The target is a cupin domain-containing protein from Eubacteriales, possibly a single domain of it.

Target sequence: MNIGDQLKQTRERKGLSLREVGEKAGLSASFIGQVERDETSPSMRSIKSITDALGVKLADLLNSVESQQEDSSHVVALDNRRKVENLFPGLEMYYLTPKGKKDFMVAMLYAKPGSSSGDDFSIHDGEEFGYIISGMLWFWMDGNEYNLREGDSISLNSSIPHRWENRSSSPCTSLWVTTPPAY

Starting minibinder: SRRDLSPLQRAFVDFEAQQAIRRLLRRRGRDVRLSEIRPVERFDKDDQDFVDQVMRENPSLPVYFYLVGDLRIVAVFDKYGNVFAIPIDDDGQ

Here is the predicted structure of the unmutated complex.
């Protein structure tokens, strides 16, 4: 899945040659051909010039990738979860929702003792739901503190400042739902 | 903006963007660690003005910003969670 394939499909759908697009975009036909064949990765300035020449917006070019469906994947098996790396120390997170169009994102969070969401409070648009599968999680929200235990859940408008931490001596496993997804 | 994301959402976004950026750079013969791909809230004024112009013309796409040394890269997300790593000025030539 790449911009070159979408660019080629768009140009051909509009009946334009590489030369015609090159003349309009101020770029060589050779360069545009290289981009289409995924032989080079163009800058945003070059992509802007090409999309202007094609009479489309960048969003239209990228969103045409939507038609290349990934809807055959309804199940995320335990051994096929995508792991999120580069989290804060002591945290592991796995996606429970498949890659593809979704209105929400679900993740499993494994928090070792002492791990946290960081020192800054979180504020964002949307809604969150959390459920503690095992262990305990300290949760601060809007000036109030909560000690969430196994079986507890919490729901919040994500625009409310919040922070969490595993302040216990045992690992915490929790499930989190956010909407909209970050993407 | 990235600051509007929860810590968990930022982790998701940064990881997906960093993977896409690492693939871009590997194709250019440059192998970097994910930690070398630094998220930033914005670029310098001229670069940010250009990106803002493009994104005002394309309001449906979430975008996030990264630096690898002096290289300025925009991570553009579609609604399926696919990521397109796009340098502002560098065509890789």
């Amino acid at each position: 899945m790449n911009i070159g394939d979408q660019l080629k499909q768009t140009r051909e759908r509009k009946g334009l040659s590489l030369r015609e697009v090159g003349e309009k975009a101020g770029l060589s036909a050779s360069f545009i051909g290289q981009v289409e064949r995924d032989e080079t990765s163009p800058s945003m300035r070059s992509i802007k010039s090409i999309t202007d020449a094609l009479g489309v917006k960048l969003a239209d070019l990228l969103n045409s990738v939507e038609s290349q469906q990934e809807d055959s994947s309804h199940v995320v098996a335990l051994d096929n979860r995508r792991k999120v790396e580069n989290l804060f120390p002591g945290l592991e997170m796995y996606y429970l929702t498949p890659k593809g169009k979704k209105d929400f994102m679900v993740a499993m969070l494994y928090a070792k003792p002492g791990s946290s969401s960081g020192d800054d409070f979180s504020i964002h648009d949307g809604e969150e739901f959390g459920y503690i599968i095992s262990g305990m999680l300290w949760f601060w929200m809007d000036g109030n503190e909560y000690n969430l235990r196994e079986g507890d859940s919490i729901s919040l408008n994500s625009s409310i400042p919040h922070r969490w931490e595993n302040r216990s001596s045992s690992p915490c496993t929790s499930l989190w739902v956010t909407t909209p997804p970050a993407y | 903006s990235r600051r509007d994301l929860s810590p968990l959402q930022r982790a998701f976004v940064d990881f997906e963007a960093q993977q896409a950026i690492r693939r871009l750079l590997r194709r250019r013969g440059r192998d970097v660690r994910l930690s070398e791909i630094r998220p930033v809230e914005r670029f310098d004024k001229d670069d940010q003005d250009f990106v803002d112009q493009v994104m005002r013309e394309n309001p449906s796409l979430p975008v996030y910003f990264y630096l690898v040394g002096d290289l300025r890269i925009v991570a553009v997300f579609d609604k399926y969670g696919n990521v397109f790593a796009i340098p502002i000025d560098d065509d890789g030539q």

All structures and binding effects described here were computed, not measured.

Within the binder, L5W/D78E left predicted affinity about the same. The loop residue L5 had rested on target A182, and the larger W5 lay against H124 and Y183 instead. In the second strand, E78 reached target L62, which D78 had only grazed. The starting design remained the reference.

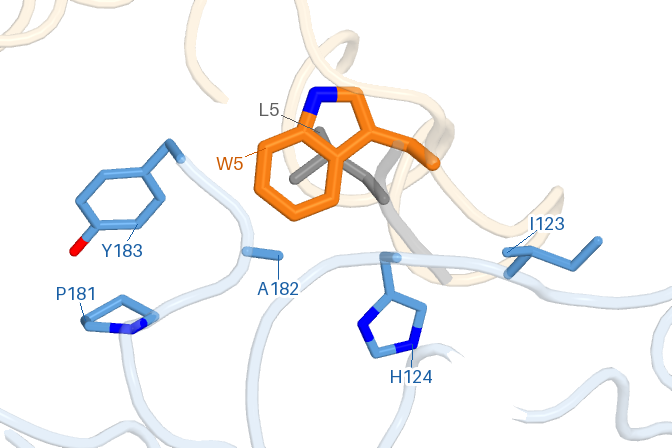
L5W near target H124, A182 and Y183, with the old side chain gray, the new one orange and the target blue. Each close-up shows one of several predicted models, with close polar atoms joined by dashes; the text follows the consensus of the predictions, so the two can differ.

Next came Q9Y/F77M, and predicted binding held. In the first helix, Y9 gave up the glutamine's hydrogen bonds to target H124 and the P180 backbone, but packed against A182 and Y183. M77 kept little of the phenylalanine's contact with Y183, so the gains and losses may have cancelled.

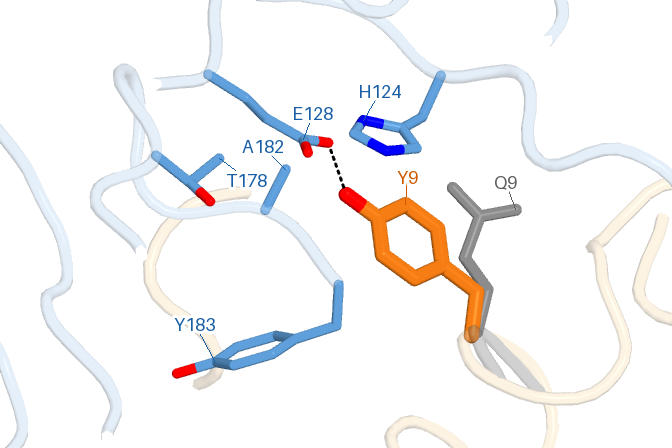
Q9Y near target H124, A182 and Y183, with the old binder laid onto the new pose.

With N82Y/D89P, the computed outcome was a steep decline, and no reliable complex emerged. N82, in the third strand, had scarcely met the target, whereas D89 had formed a salt bridge with target R45. Proline removes that charge and constrains the loop, a plausible cause, though the bulky tyrosine could also have been responsible.

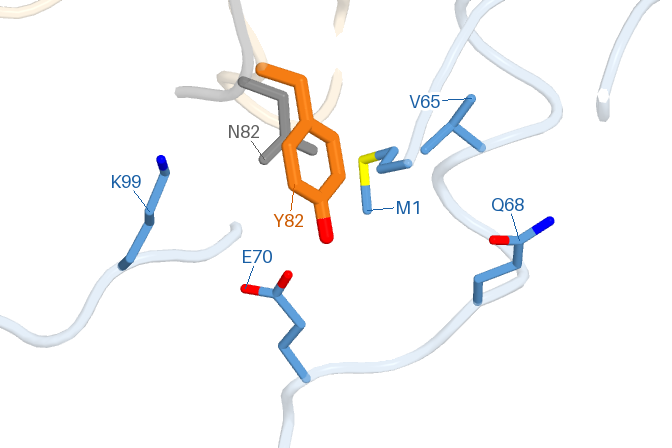
N82Y near target V65 and K99, with the variant laid onto the earlier design's pose.

The F12Y/F50M mutations did not appreciably alter predicted affinity. F12, in the first helix, had sat in a largely hydrophobic patch of target V84, M93, Y95, M105 and A107; Y12 kept Y95 and M105 and added Y183. In the second helix, M50 covered target M44 and R45 as phenylalanine had, suggesting that a ring was dispensable there.

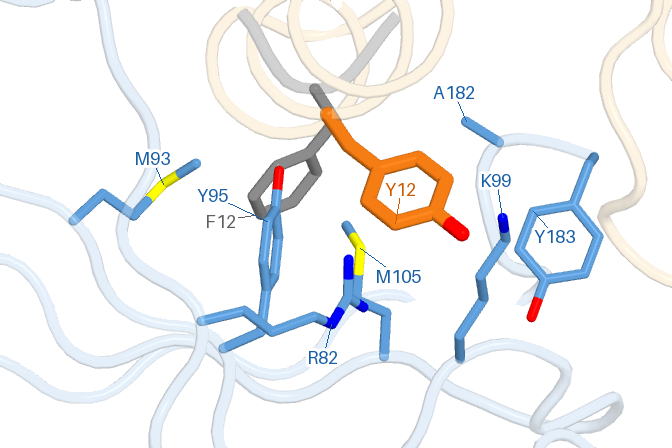
F12Y near target M93, Y95, M105 and Y183.

For D4E/F15L, modelled binding was essentially unchanged. The longer E4 reached from its loop to target H124 and made a backbone hydrogen bond with D125. Along the first helix, F15 had covered target K83, V84 and E85, while the smaller leucine retained only E85.

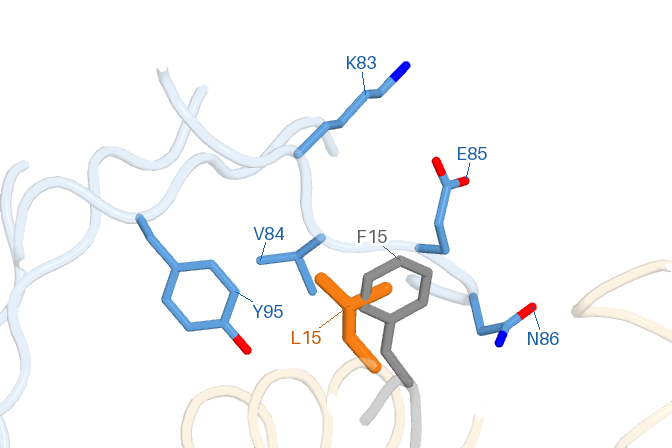
F15L near target K83, V84 and E85.

The loop between the second and third strands received K79L/Y80N, with no real change in predicted binding. Previously peripheral, position 79 now hydrogen-bonded through its backbone to target N63 and K102. N80 traded the tyrosine's contacts with target E66, G100 and K101 for hydrogen bonds to the N63 and V65 backbone.

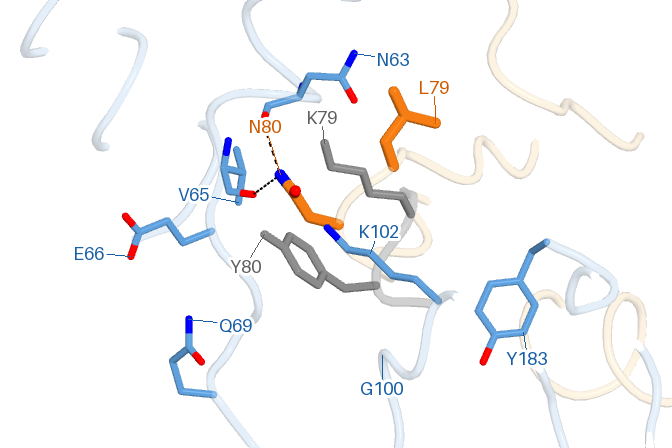
K79L/Y80N near target N63, V65, E66 and K102.

Introducing R10E/Q93R left the expected affinity about where it was. R10, in the first helix, had only brushed target S122, while the terminal Q93 had touched F31 and hydrogen-bonded to T40. Neither replacement held a steady contact, so those interactions probably contributed little. The starting design was still the reference.

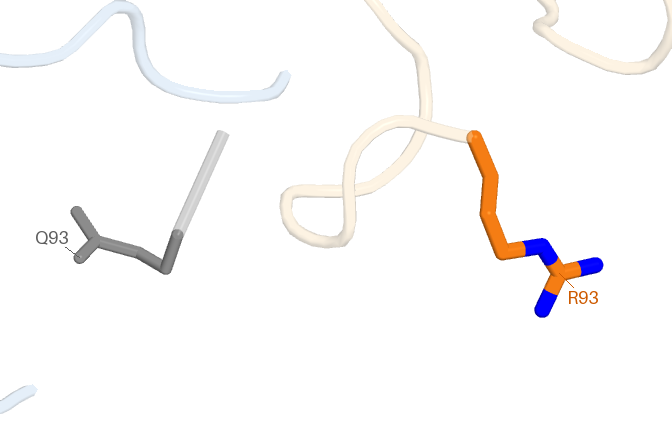
Q93R, with the old binder laid onto the new pose and no target residue near enough to draw.

The next candidate was P7R/D78N, and predicted binding improved. Early in the first helix, P7 had touched target S117 and S122; R7 lay against F88 and hydrogen-bonded to the S117 backbone. N78 packed on target L62 and N63 and hydrogen-bonded to the L62 and V65 backbone. An amide can donate to backbone carbonyls, as aspartate and glutamate cannot, which may have helped, though neither mutation was tested alone. This became the reference.

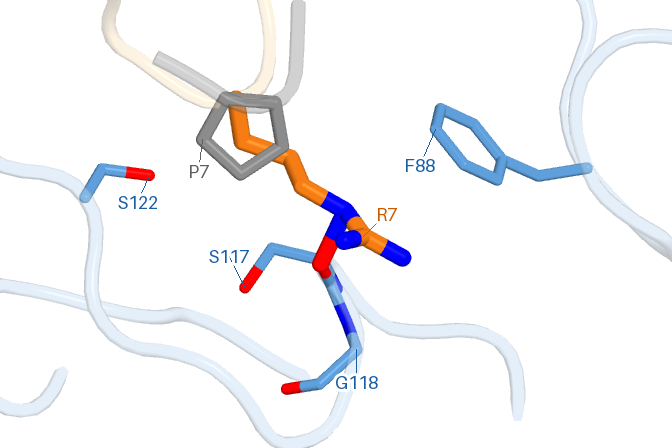
P7R near target F88, S117 and S122.

Making Q9E/Q19H in the first helix brought an improvement in computed binding. Q9 had hydrogen-bonded to target H124 and touched A182, yet neither E9 nor H19 had a steady partner, and Q19 had had none either. The contacts did not explain the gain. Both mutations were carried forward into the new reference.

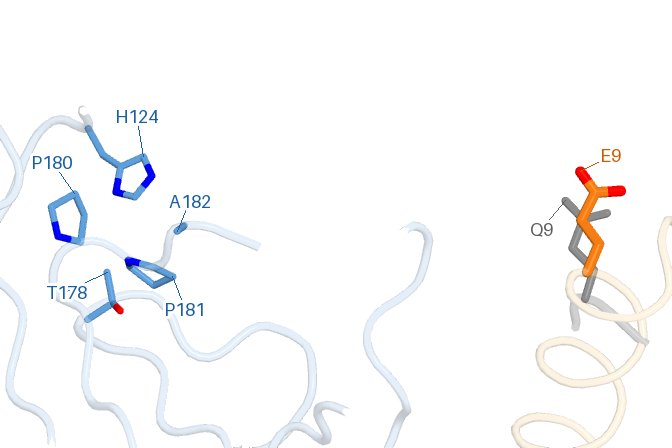
Q9E near target H124, P180 and A182.

Within that binder, F12I/P62K increased predicted affinity. In the reference, F12 no longer held a steady contact, and neither did P62 in the first strand. I12 packed against target M93 and Y183, and K62 also lay on Y183, while binder E9 gained a hydrogen bond to target S122. The compact isoleucine and the lysine's aliphatic stem may together have enclosed the tyrosine better. This candidate became the reference.

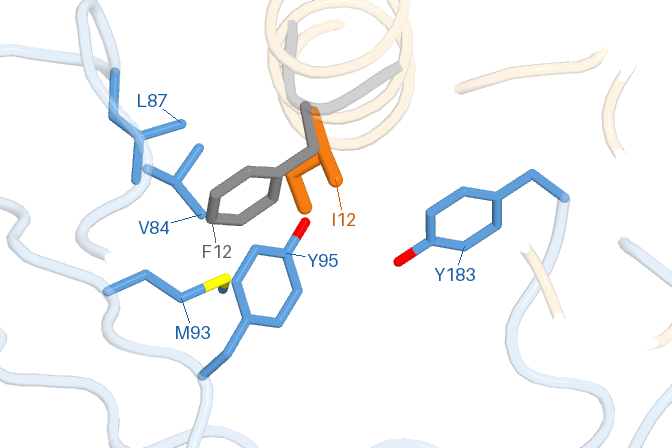
F12I near target M93, Y95 and Y183, with the old binder laid onto the new pose.

With F15R/I88L, predicted binding worsened. R15 kept target E85 and reached N86 but left V84, and binder I12 lost target M93. In the C-terminal loop, L88 preserved the backbone hydrogen bonds to target M44 and R45, so a charge at the hydrophobic patch's edge seemed the likelier culprit. The pair was dropped.

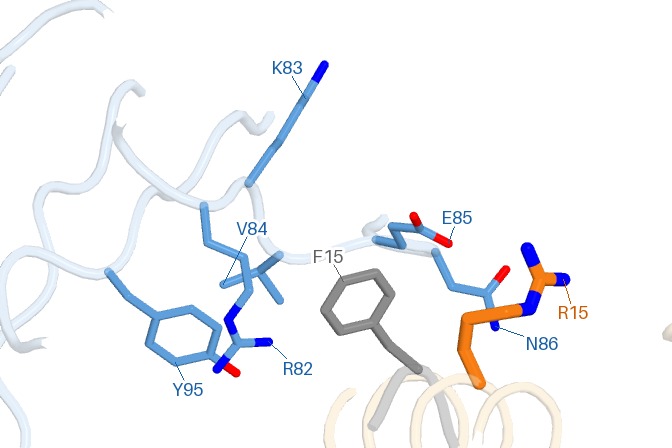
F15R near target V84, E85 and N86.

The binder then received A11D/D89S, and the computed result was a decline. D11, in the first helix, stayed marginal like the alanine, but put a charge near target L87 and F88. S89 reduced the salt bridge with target R45 to a hydrogen bond. Either could have been costly, and the reference stood.

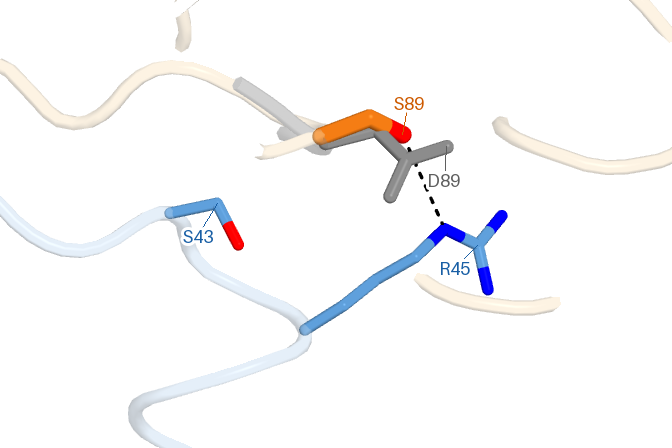
D89S near target S43 and R45.

The L8D/Y80F mutations decreased predicted affinity. L8, in the first helix, had nestled among target L87, F88, S117 and W164; D8 made no steady contact, and the pose shifted. F80 kept target N63 but lost K101 and K102. Since position 80 had earlier tolerated asparagine, the carboxylate facing a greasy pocket was the stronger suspect.

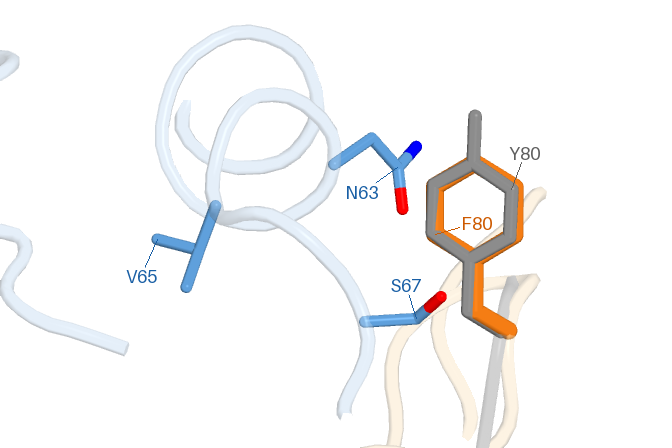
Y80F near target N63 and V65, with the old binder laid onto the new pose.

For R7P/F84H, modelled binding worsened sharply. The restored proline still touched target F88, but the hydrogen bond from the R7 backbone to target D120 was gone, and binder L8 left F88 and S117. In the third strand, F84 had covered target I3, L62 and V65, whereas the more polar histidine kept only L62. Two hydrophobic anchors may have loosened at once.

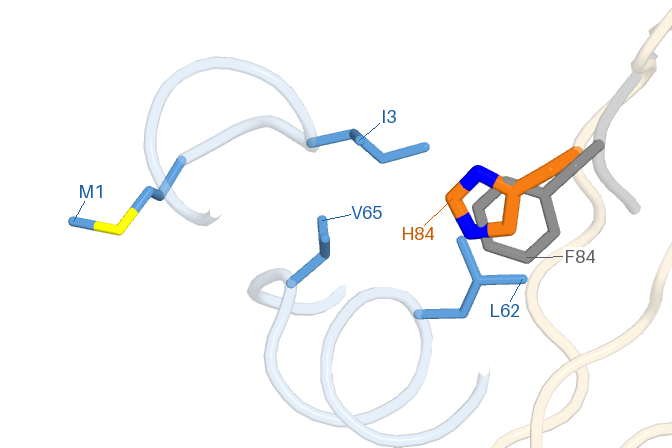
F84H near target I3, L62 and V65.

The first helix received R7Y/E9I, and the predicted outcome was a large decline. Y7 spread across target L87, F88, L91, S117 and W164, apparently competing with binder L8, which again lost F88 and S117. I9 touched target H124 and T178 but could not reproduce the glutamate's hydrogen bonds to S122 and H124. The tyrosine's extra packing was not enough to rescue the pair.

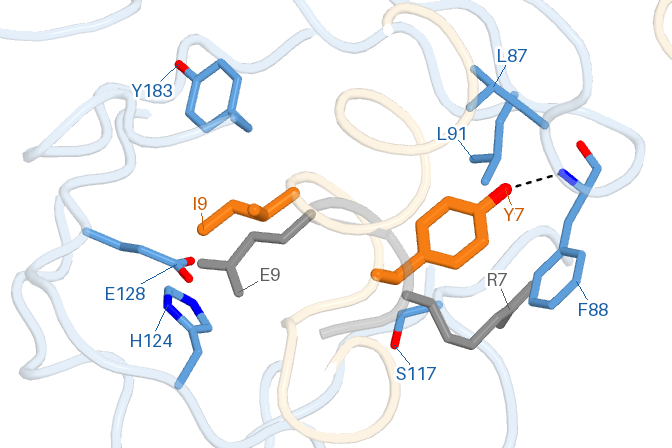
R7Y/E9I near target L87, F88, S117 and H124, with the old binder laid onto the new pose.

Within the binder's loops, L61D/K79E greatly decreased predicted affinity. L61 had packed against target L58, A59 and L62, and aspartate replaced all of that with a hydrogen bond to N63. E79 kept the lysine's contacts with N63, so the lost hydrophobic cover was the more likely cause, although the charge reversal could have contributed.

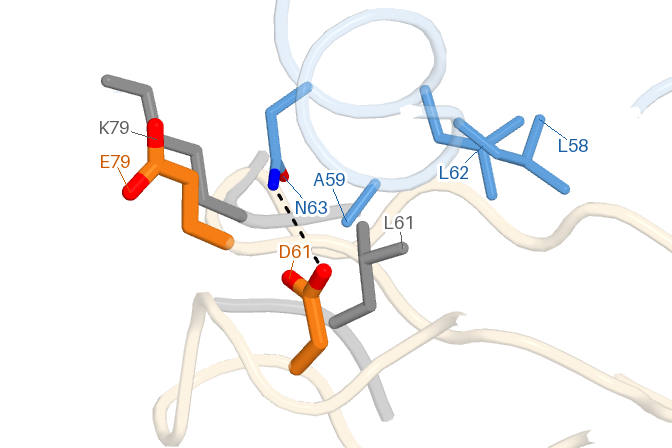
L61D/K79E near target L58, A59, L62 and N63.

The best design therefore carried P7R/Q9E/F12I/Q19H/P62K/D78N. It was predicted to bind far better than the start, with a confidently modelled interface.

Final minibinder: SRRDLSRLERAIVDFEAQHAIRRLLRRRGRDVRLSEIRPVERFDKDDQDFVDQVMRENPSLKVYFYLVGDLRIVAVFNKYGNVFAIPIDDDGQ

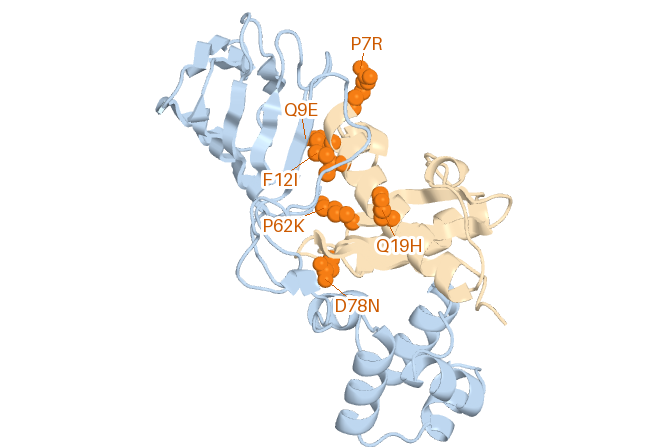
The final complex, with the target pale blue, the binder pale orange and the side chains that differ from the start as orange spheres.

The predictions favored a binder gripping two regions of this target, though paired mutations left individual contributions uncertain. On the cupin side, they favored leucine at binder position 8 for the target's L87/F88/W164 pocket, isoleucine at 12 against M93 and Y183, lysine at 62 beside Y183, and a hydrophobic residue at 15. Arginine at 7 and glutamate at 9 supplied neighboring hydrogen bonds. On the helical side, they favored hydrophobic side chains at binder positions 50, 61 and 84, asparagine at 78 for the target backbone, and aspartate at 89 opposite target R45. The changes to avoid appeared to be charged or polar groups on the hydrophobic patches, loss of that aspartate, and an aromatic at 7 crowding the leucine's pocket.